User: The target is an XRE family transcriptional regulator from Capnocytophaga, possibly just one domain of it. Where does this 82-residue minibinder sit on it?

Target: MKLQATLYIPENEKDFHIDIYDEKAPDYQIAEIFKKGDKTIIDICNNPNDTHKELDLEEFIKVLTKSYNELNR

Starting binder: SRSRARARAEATALVLTFDELDSVLDQMAERSEALGLTERDDKLRLLREILEENFPYVASVPEAIVEHFTAALLDMFEASQQ

Predicted complex (target, then binder):
Amino acid sequence: MKLQATLYIPENEKDFHIDIYDEKAPDYQIAEIFKKGDKTIIDICNNPNDTHKELDLEEFIKVLTKSYNELNR
Amino acid sequence: SRSRARARAEATALVLTFDELDSVLDQMAERSEALGLTERDDKLRLLREILEENFPYVASVPEAIVEHFTAALLDMFEASQQ
Repeated sequence: MKLQATLYIPENEKDFHIDIYDEKAPDYQIAEIFKKGDKTIIDICNNPNDTHKELDLEEFIKVLTKSYNELNR
Repeated sequence: SRSRARARAEATALVLTFDELDSVLDQMAERSEALGLTERDDKLRLLREILEENFPYVASVPEAIVEHFTAALLDMFEASQQ
């Protein structure tokens, strides 16, 4: 599985959020990452369509690390 | 059905992948240094130019959204320079 992440600013918000998803299933968010005060928050999403997805752990670690670094420059 | 959070992110008028972000920040670093830019307004103008050059759809994004995104992106760029 190849993960993709996008940087965006939610409507009516000031700061970037990062949306992590499966490149081949972009409609289903895996996680969202954003800053809340001094903390970097990950909101790990349950798949509402009852589909379990296996993640490549190495890929996930790389994407999370990049996400953290971009929000904490 | 789709995740509500993912659907909201897809509806956002301006988004960058990590590869696109890296490319934009690399171009900003190179061109800002070459031009010797010091003023925030000059940096904002350059960064917006880079976004429009690399992503034609940006020309159709509402001005307020582009201005907000560009300002936030410049703040991110400058944080890495300190």

Reply: The binder's L16 and F18 make backbone hydrogen bonds with a target strand at L7 and A5. Its first helix lies against target Y8, D19 and Y21, its second meets a target helix at K66 and E70, and its fifth covers target loop residues I9 and F16. All structures and binding effects here come from computation rather than measurement. Each trial edits the parent sequence, meaning the best design so far.

User: Should L14→H + F18→L + L25→F go into affinity maturation?

Reply: No; the set is predicted to undermine binding. Binder position 14 still only grazes the target. In helix 2, L18 adds contact with target E70, and F25 settles against target R73, which binder M76 loses. The larger ring may compete for R73, but no edit is isolated.

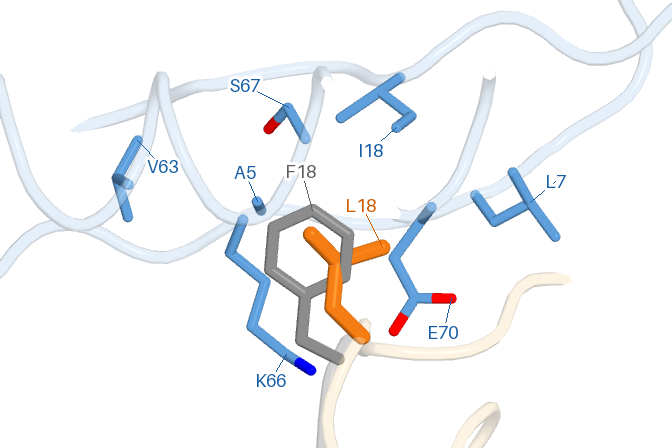
F18→L, with the old side chain gray, the new one orange, and target residues including A5, I18 and E70 blue. The close-ups each come from a single predicted structure, whose polar contacts are dashed; a bond that most other predictions lack is treated as absent in the text.

User: Does R4→A + V15→N + A72→Q outperform the parent sequence?

Reply: Yes, it outperforms in predicted binding and becomes the parent sequence. Binder A4 touches target Q29, where arginine had no stable partner, and N15 keeps valine's contact with target Y8. In helix 5, Q72 retains target F16, reaches I9, and hydrogen-bonds to D15 and the K14 backbone. A longer, polar side chain plausibly suits that loop, though the credit belongs to the whole set.

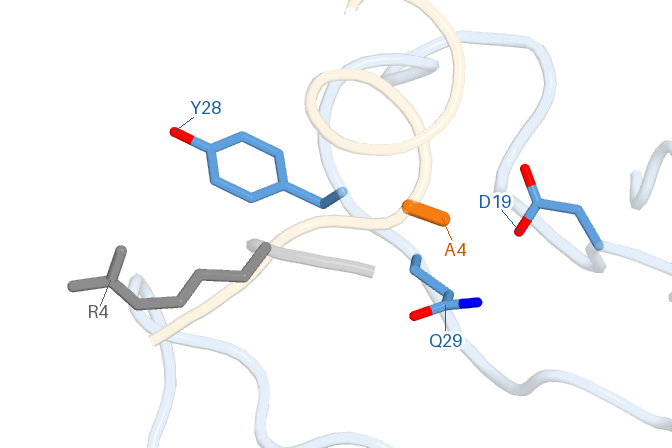
R4→A near target D19, Y28 and Q29, with the old binder laid onto the new pose.

User: Sort A4→Y into one of three bins: stronger binder, weaker binder or no change.

Reply: No change is predicted, so A4 stays. Tyrosine trades target Q29 for Y28 and N47, apparently an even exchange.

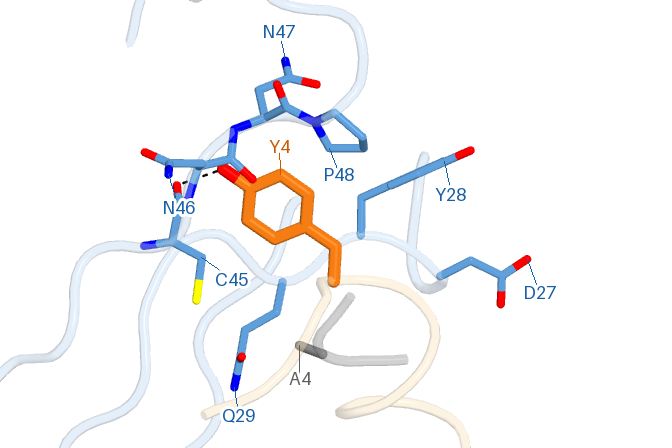
A4→Y near target Y28, Q29 and N47.

User: Does F69→R belong in the maturation round?

Reply: No; it is expected to undermine binding severely. Binder F69 rests against target I9 and F16, whereas the variant has no reliable placement. A charge probably suits this hydrophobic patch poorly.

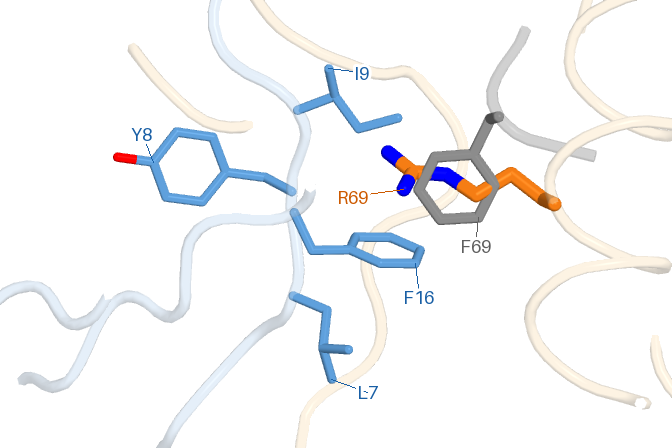
F69→R beside target L7, Y8, I9 and F16.

User: Does T17→I + F18→M + F69→L beat the parent sequence?

Reply: No, it underperforms badly in the predictions. In the parent sequence, T17 touches target Q4, F18 lies among target A5, I18, K66 and S67, and F69 covers the hydrophobic patch. The variant's pose is too uncertain to show which edit hurts.

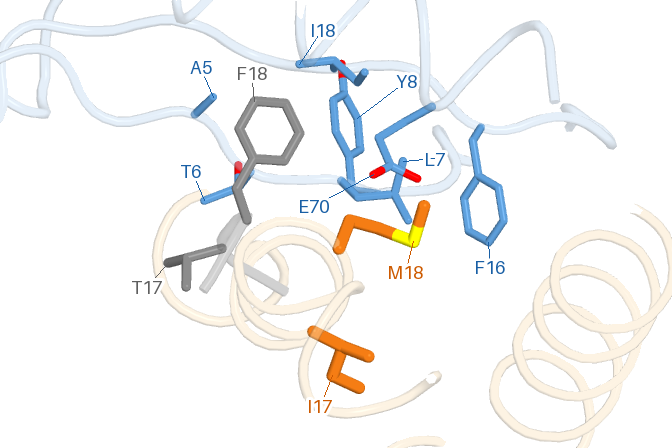
T17→I + F18→M near target A5, L7 and I18, with the variant laid onto the earlier pose.

User: Which bin does F18→L take on its own?

Reply: Stronger binder, by prediction, and it becomes the parent sequence. Leucine keeps phenylalanine's packing partners and backbone bond to target A5, and adds target E70. It may fit better between the target's strand and helix. Elsewhere, binder R6 takes over target Y21 from binder R8 and engages target P26, while binder S80 loses its hydrogen bond to target R73. The first trial's setback therefore probably involves its other edits, although the parent sequence differs.

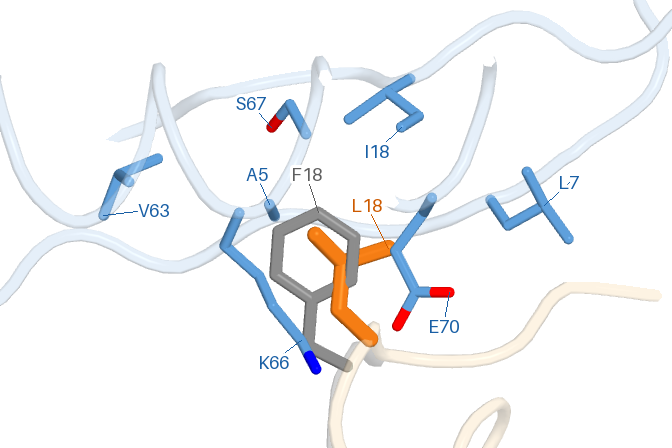
F18→L among target A5, I18, K66, S67 and E70.

User: Should S3→N + R8→H + L21→R go forward to maturation?

Reply: No; predicted binding falls sharply. Binder position 3 has little contact either way, but H8 loses arginine's packing with target P10 and salt bridge to E32. Binder R21 keeps leucine's partners and forms a salt bridge with target E70, yet sits near the positive target R73. Repulsion and the lost helix 1 contacts may outweigh the new bridge.

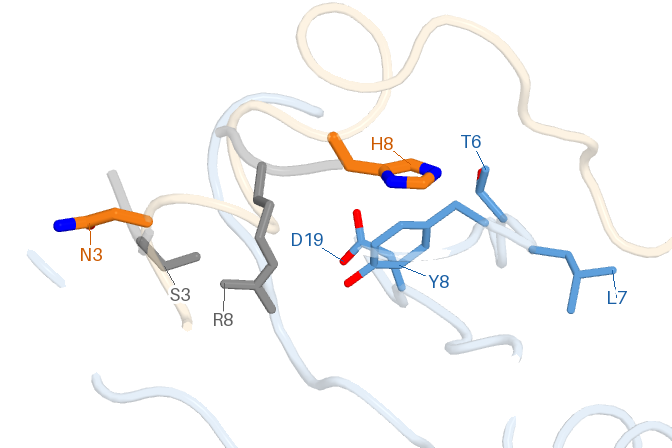
S3→N + R8→H with target T6, Y8 and D19, the old binder laid onto the new pose.

User: Does R6→W + H68→Y + F69→V outperform the parent sequence?

Reply: No, its modelled binding is far weaker, and the pose shifts. Binder R6 forms a salt bridge with target D19 and a hydrogen bond to the P26 backbone, while tryptophan finds no lasting contact. Binder Y68 preserves histidine's contacts, but V69 loses target I9. Helices 1 and 5 both seem to lose grip.

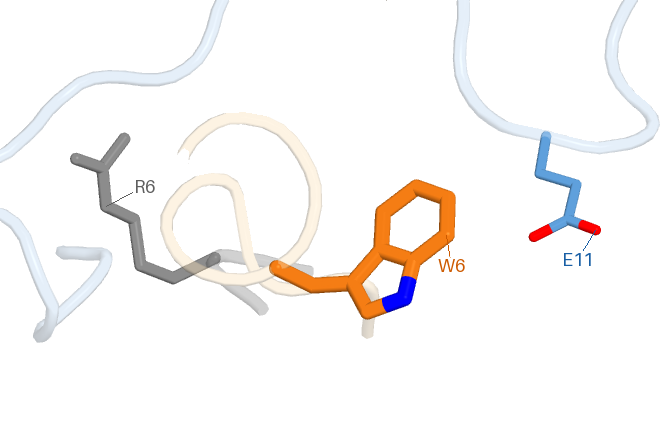
R6→W with target E11, the old binder laid onto the new pose.

User: Is S3→N + L16→M + F69→L stronger, weaker or unchanged?

Reply: A much weaker binder is predicted. Binder N3 remains peripheral, and M16 keeps the backbone bond to target L7. Binder L69 holds target I9 but loses F16, suggesting that it cannot span the patch as phenylalanine does. Binder R8 and H68 also shed contacts, so the cause may be shared.

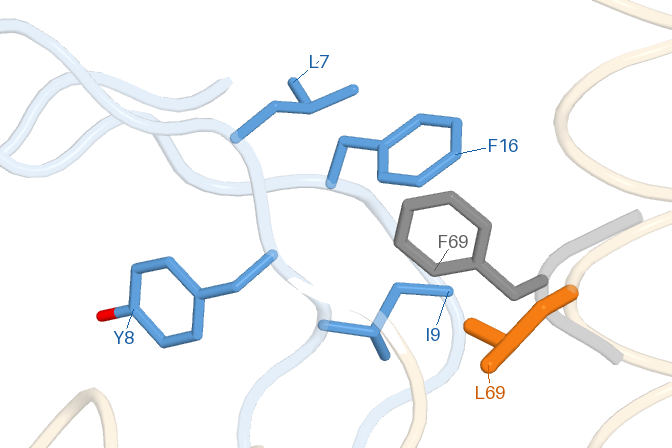
F69→L beside target I9 and F16.

User: Should S3→T go into affinity maturation?

Reply: Optional; predicted binding seems unaffected, and S3 stays. Both small polar side chains merely brush the target loop around Q29.

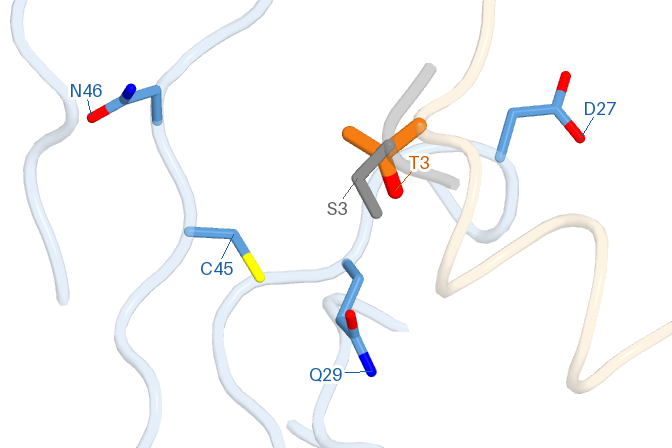
S3→T near target D27 and Q29.

User: Does R6→E + R8→A + L21→H do better than the parent sequence?

Reply: No, it is predicted to underperform by a wide margin, with a shifted pose. Binder E6 replaces arginine's network with a negative charge near target D27, a likely repulsion. Binder A8 gives up target P10 and E32. Binder H21 still meets target L7 and exchanges packing against E70 for a hydrogen bond.

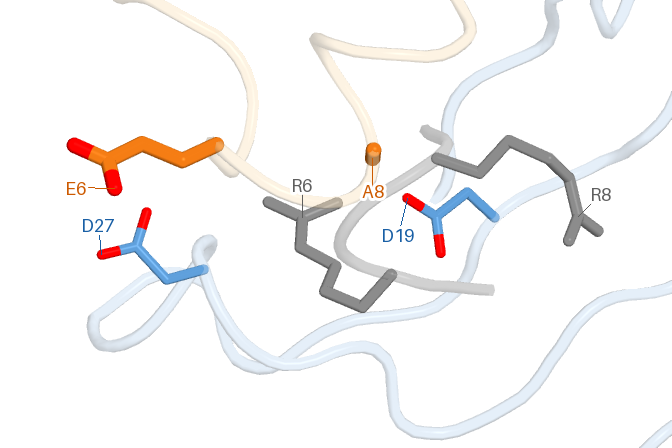
R6→E + R8→A near target D19 and D27, with the old binder laid onto the new pose.

User: Which bin fits L73→F?

Reply: Weaker binder, as computed. Binder L73 sits against target F16, which phenylalanine hardly touches despite its size, and binder R8 loses its partners too. Shape seems to matter more here than hydrophobic bulk.

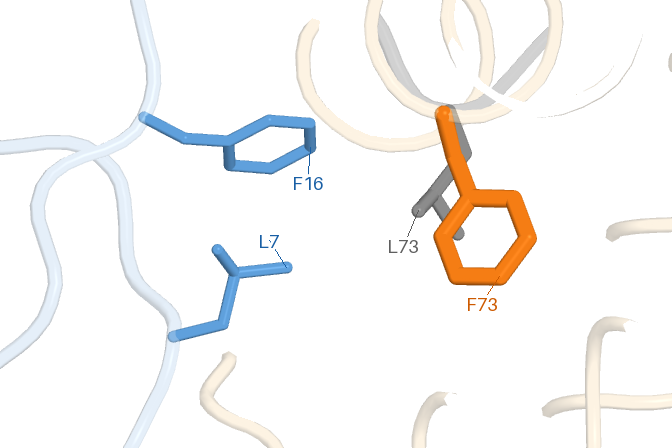
L73→F beside target L7 and F16.

User: Is A9→Y + L18→I + F69→V one for the maturation round?

Reply: No; it is expected to weaken binding greatly. Binder Y9 adds target T6 to alanine's contacts, but binder I18 loses target S67, and V69 again misses target I9. Binder R6, R8 and T12 also lose packing. This fits a need for the ring at position 69 without proving it.

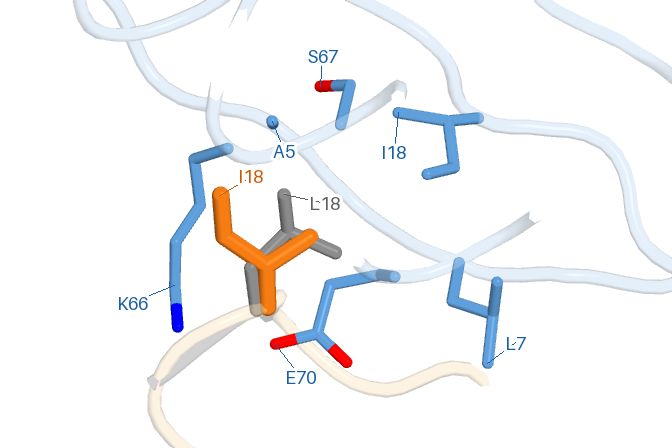
L18→I among target A5, I18, K66, S67 and E70.

User: Does E10→Y + L18→N + L73→Y outperform the parent sequence?

Reply: No, it fares far worse in the predictions and cannot be placed reliably. The set removes binder E10's like charge near target D27, but puts polar groups where leucines meet target A5, I18 and F16. Burying those groups may be costly, though there are no dependable new contacts to check.

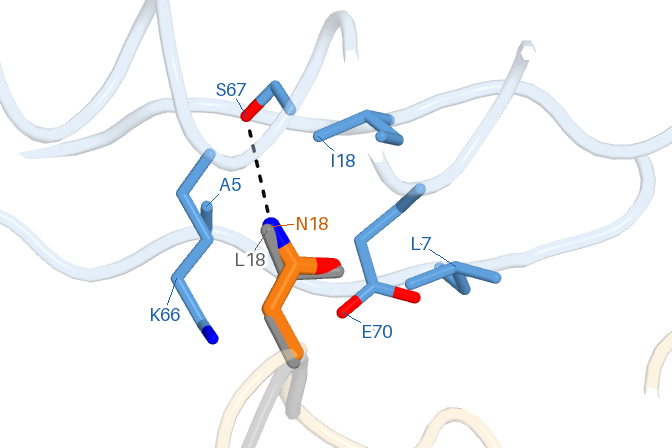
L18→N among target A5, L7, I18 and K66.

User: How does S1→T + D22→L + H68→F sort?

Reply: Much weaker binder, by prediction. Binder position 1 stays marginal. L22 removes a negative charge near target E70 but forfeits salt bridges to target K66 and R73, although binder D19 picks up K66. Binder F68 keeps histidine's packing but loses its hydrogen bond to the target K14 backbone. These polar links may be worth more than the added hydrophobic surface.

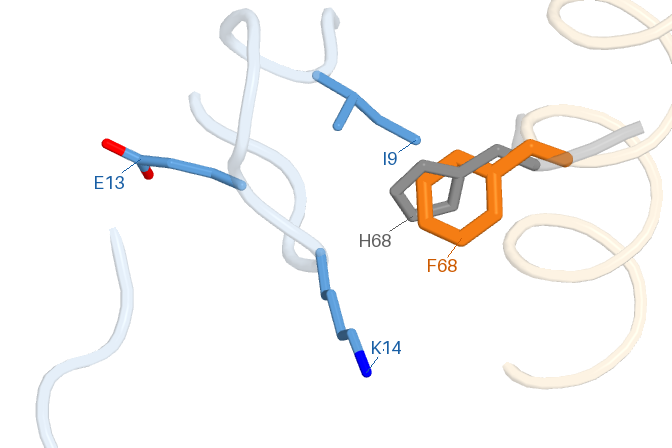
H68→F beside target I9, E13 and K14.

User: Should A5→T enter the maturation round?

Reply: Optional; computed binding is about the same, so the binder keeps A5. Either side chain only skims the target. Binder R6 and R8 lose some packing while E10 no longer sits near target D27, effects that may cancel.

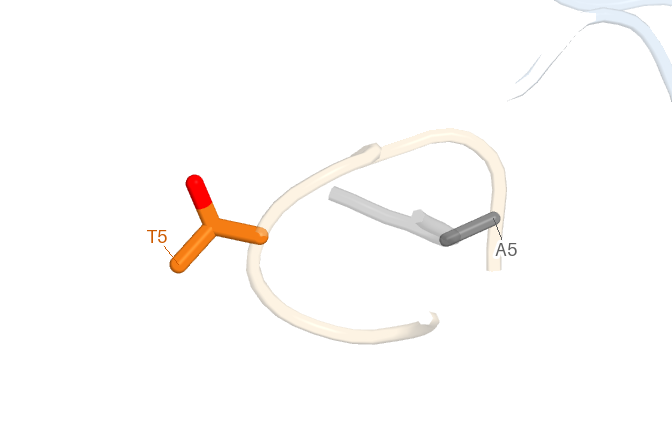
A5→T, with the old binder laid onto the new pose and no target residue close enough to draw.

User: Does R6→D + L14→I + L16→T beat the parent sequence?

Reply: No, its predicted binding is far poorer. Binder D6 keeps none of arginine's contacts, and binder R8 switches from target P10 and E32 to D19. Binder I14 remains marginal, while T16 retains the backbone bond to target L7 and adds packing there. Losing arginine beside an acidic surface is the likeliest cause, though it is not isolated.

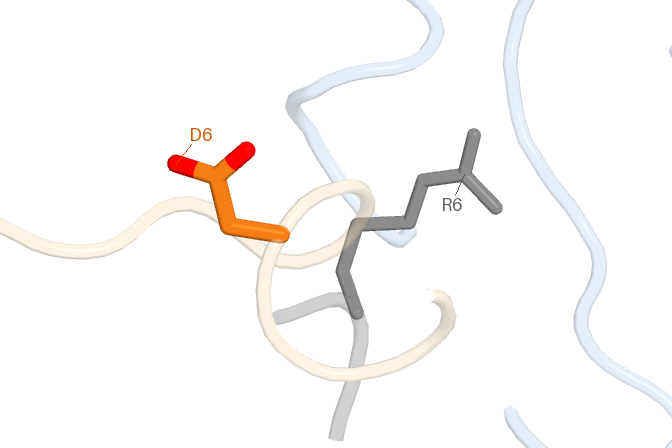
R6→D, with the old binder laid onto the new pose and no target residue near enough to show.

User: Which design ranks best overall?

Reply: The one carrying R4→A + V15→N + F18→L + A72→Q. It is predicted to bind far better than the start, with a confidently modelled interface.

Final binder: SRSAARARAEATALNLTLDELDSVLDQMAERSEALGLTERDDKLRLLREILEENFPYVASVPEAIVEHFTAQLLDMFEASQQ

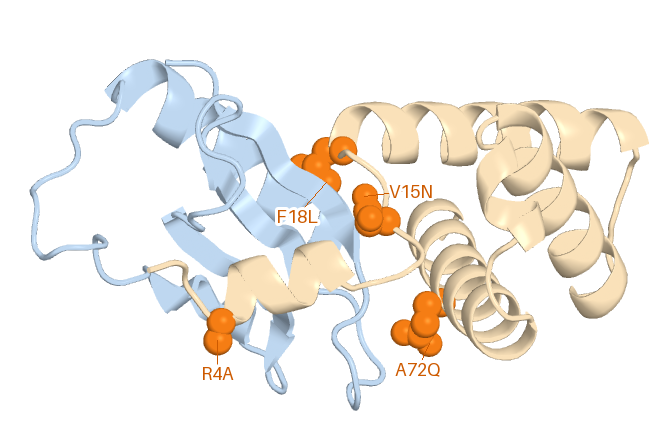
The final complex, with the target pale blue, the binder pale orange and side chains that differ from the start as orange spheres.

User: What does this target want from a binder?

Reply: The predictions favor well-fitted hydrophobic side chains: leucine at binder position 18 between the target's strand and helix, phenylalanine at 69 across target I9 and F16, and leucine at 73 beside that F16. Single edits support each choice. Nearby, binder positions 16 and 18 pair with the target strand through their backbones, and L21 covers target L7.

They also favor polar partners around this core, though that evidence comes from combined edits. Binder R6 and R8 meet target D19 and E32, binder D22 meets target K66 and R73, and binder H68 and Q72 hydrogen-bond to the target loop around K14. Binder positions 3, 4 and 5 tolerate the single edits tried.

The predictions argue against a charge or a smaller side chain at 69, an aromatic ring at 73, replacing the arginine at 6, and trading salt bridges or hydrogen bonds for hydrophobic bulk.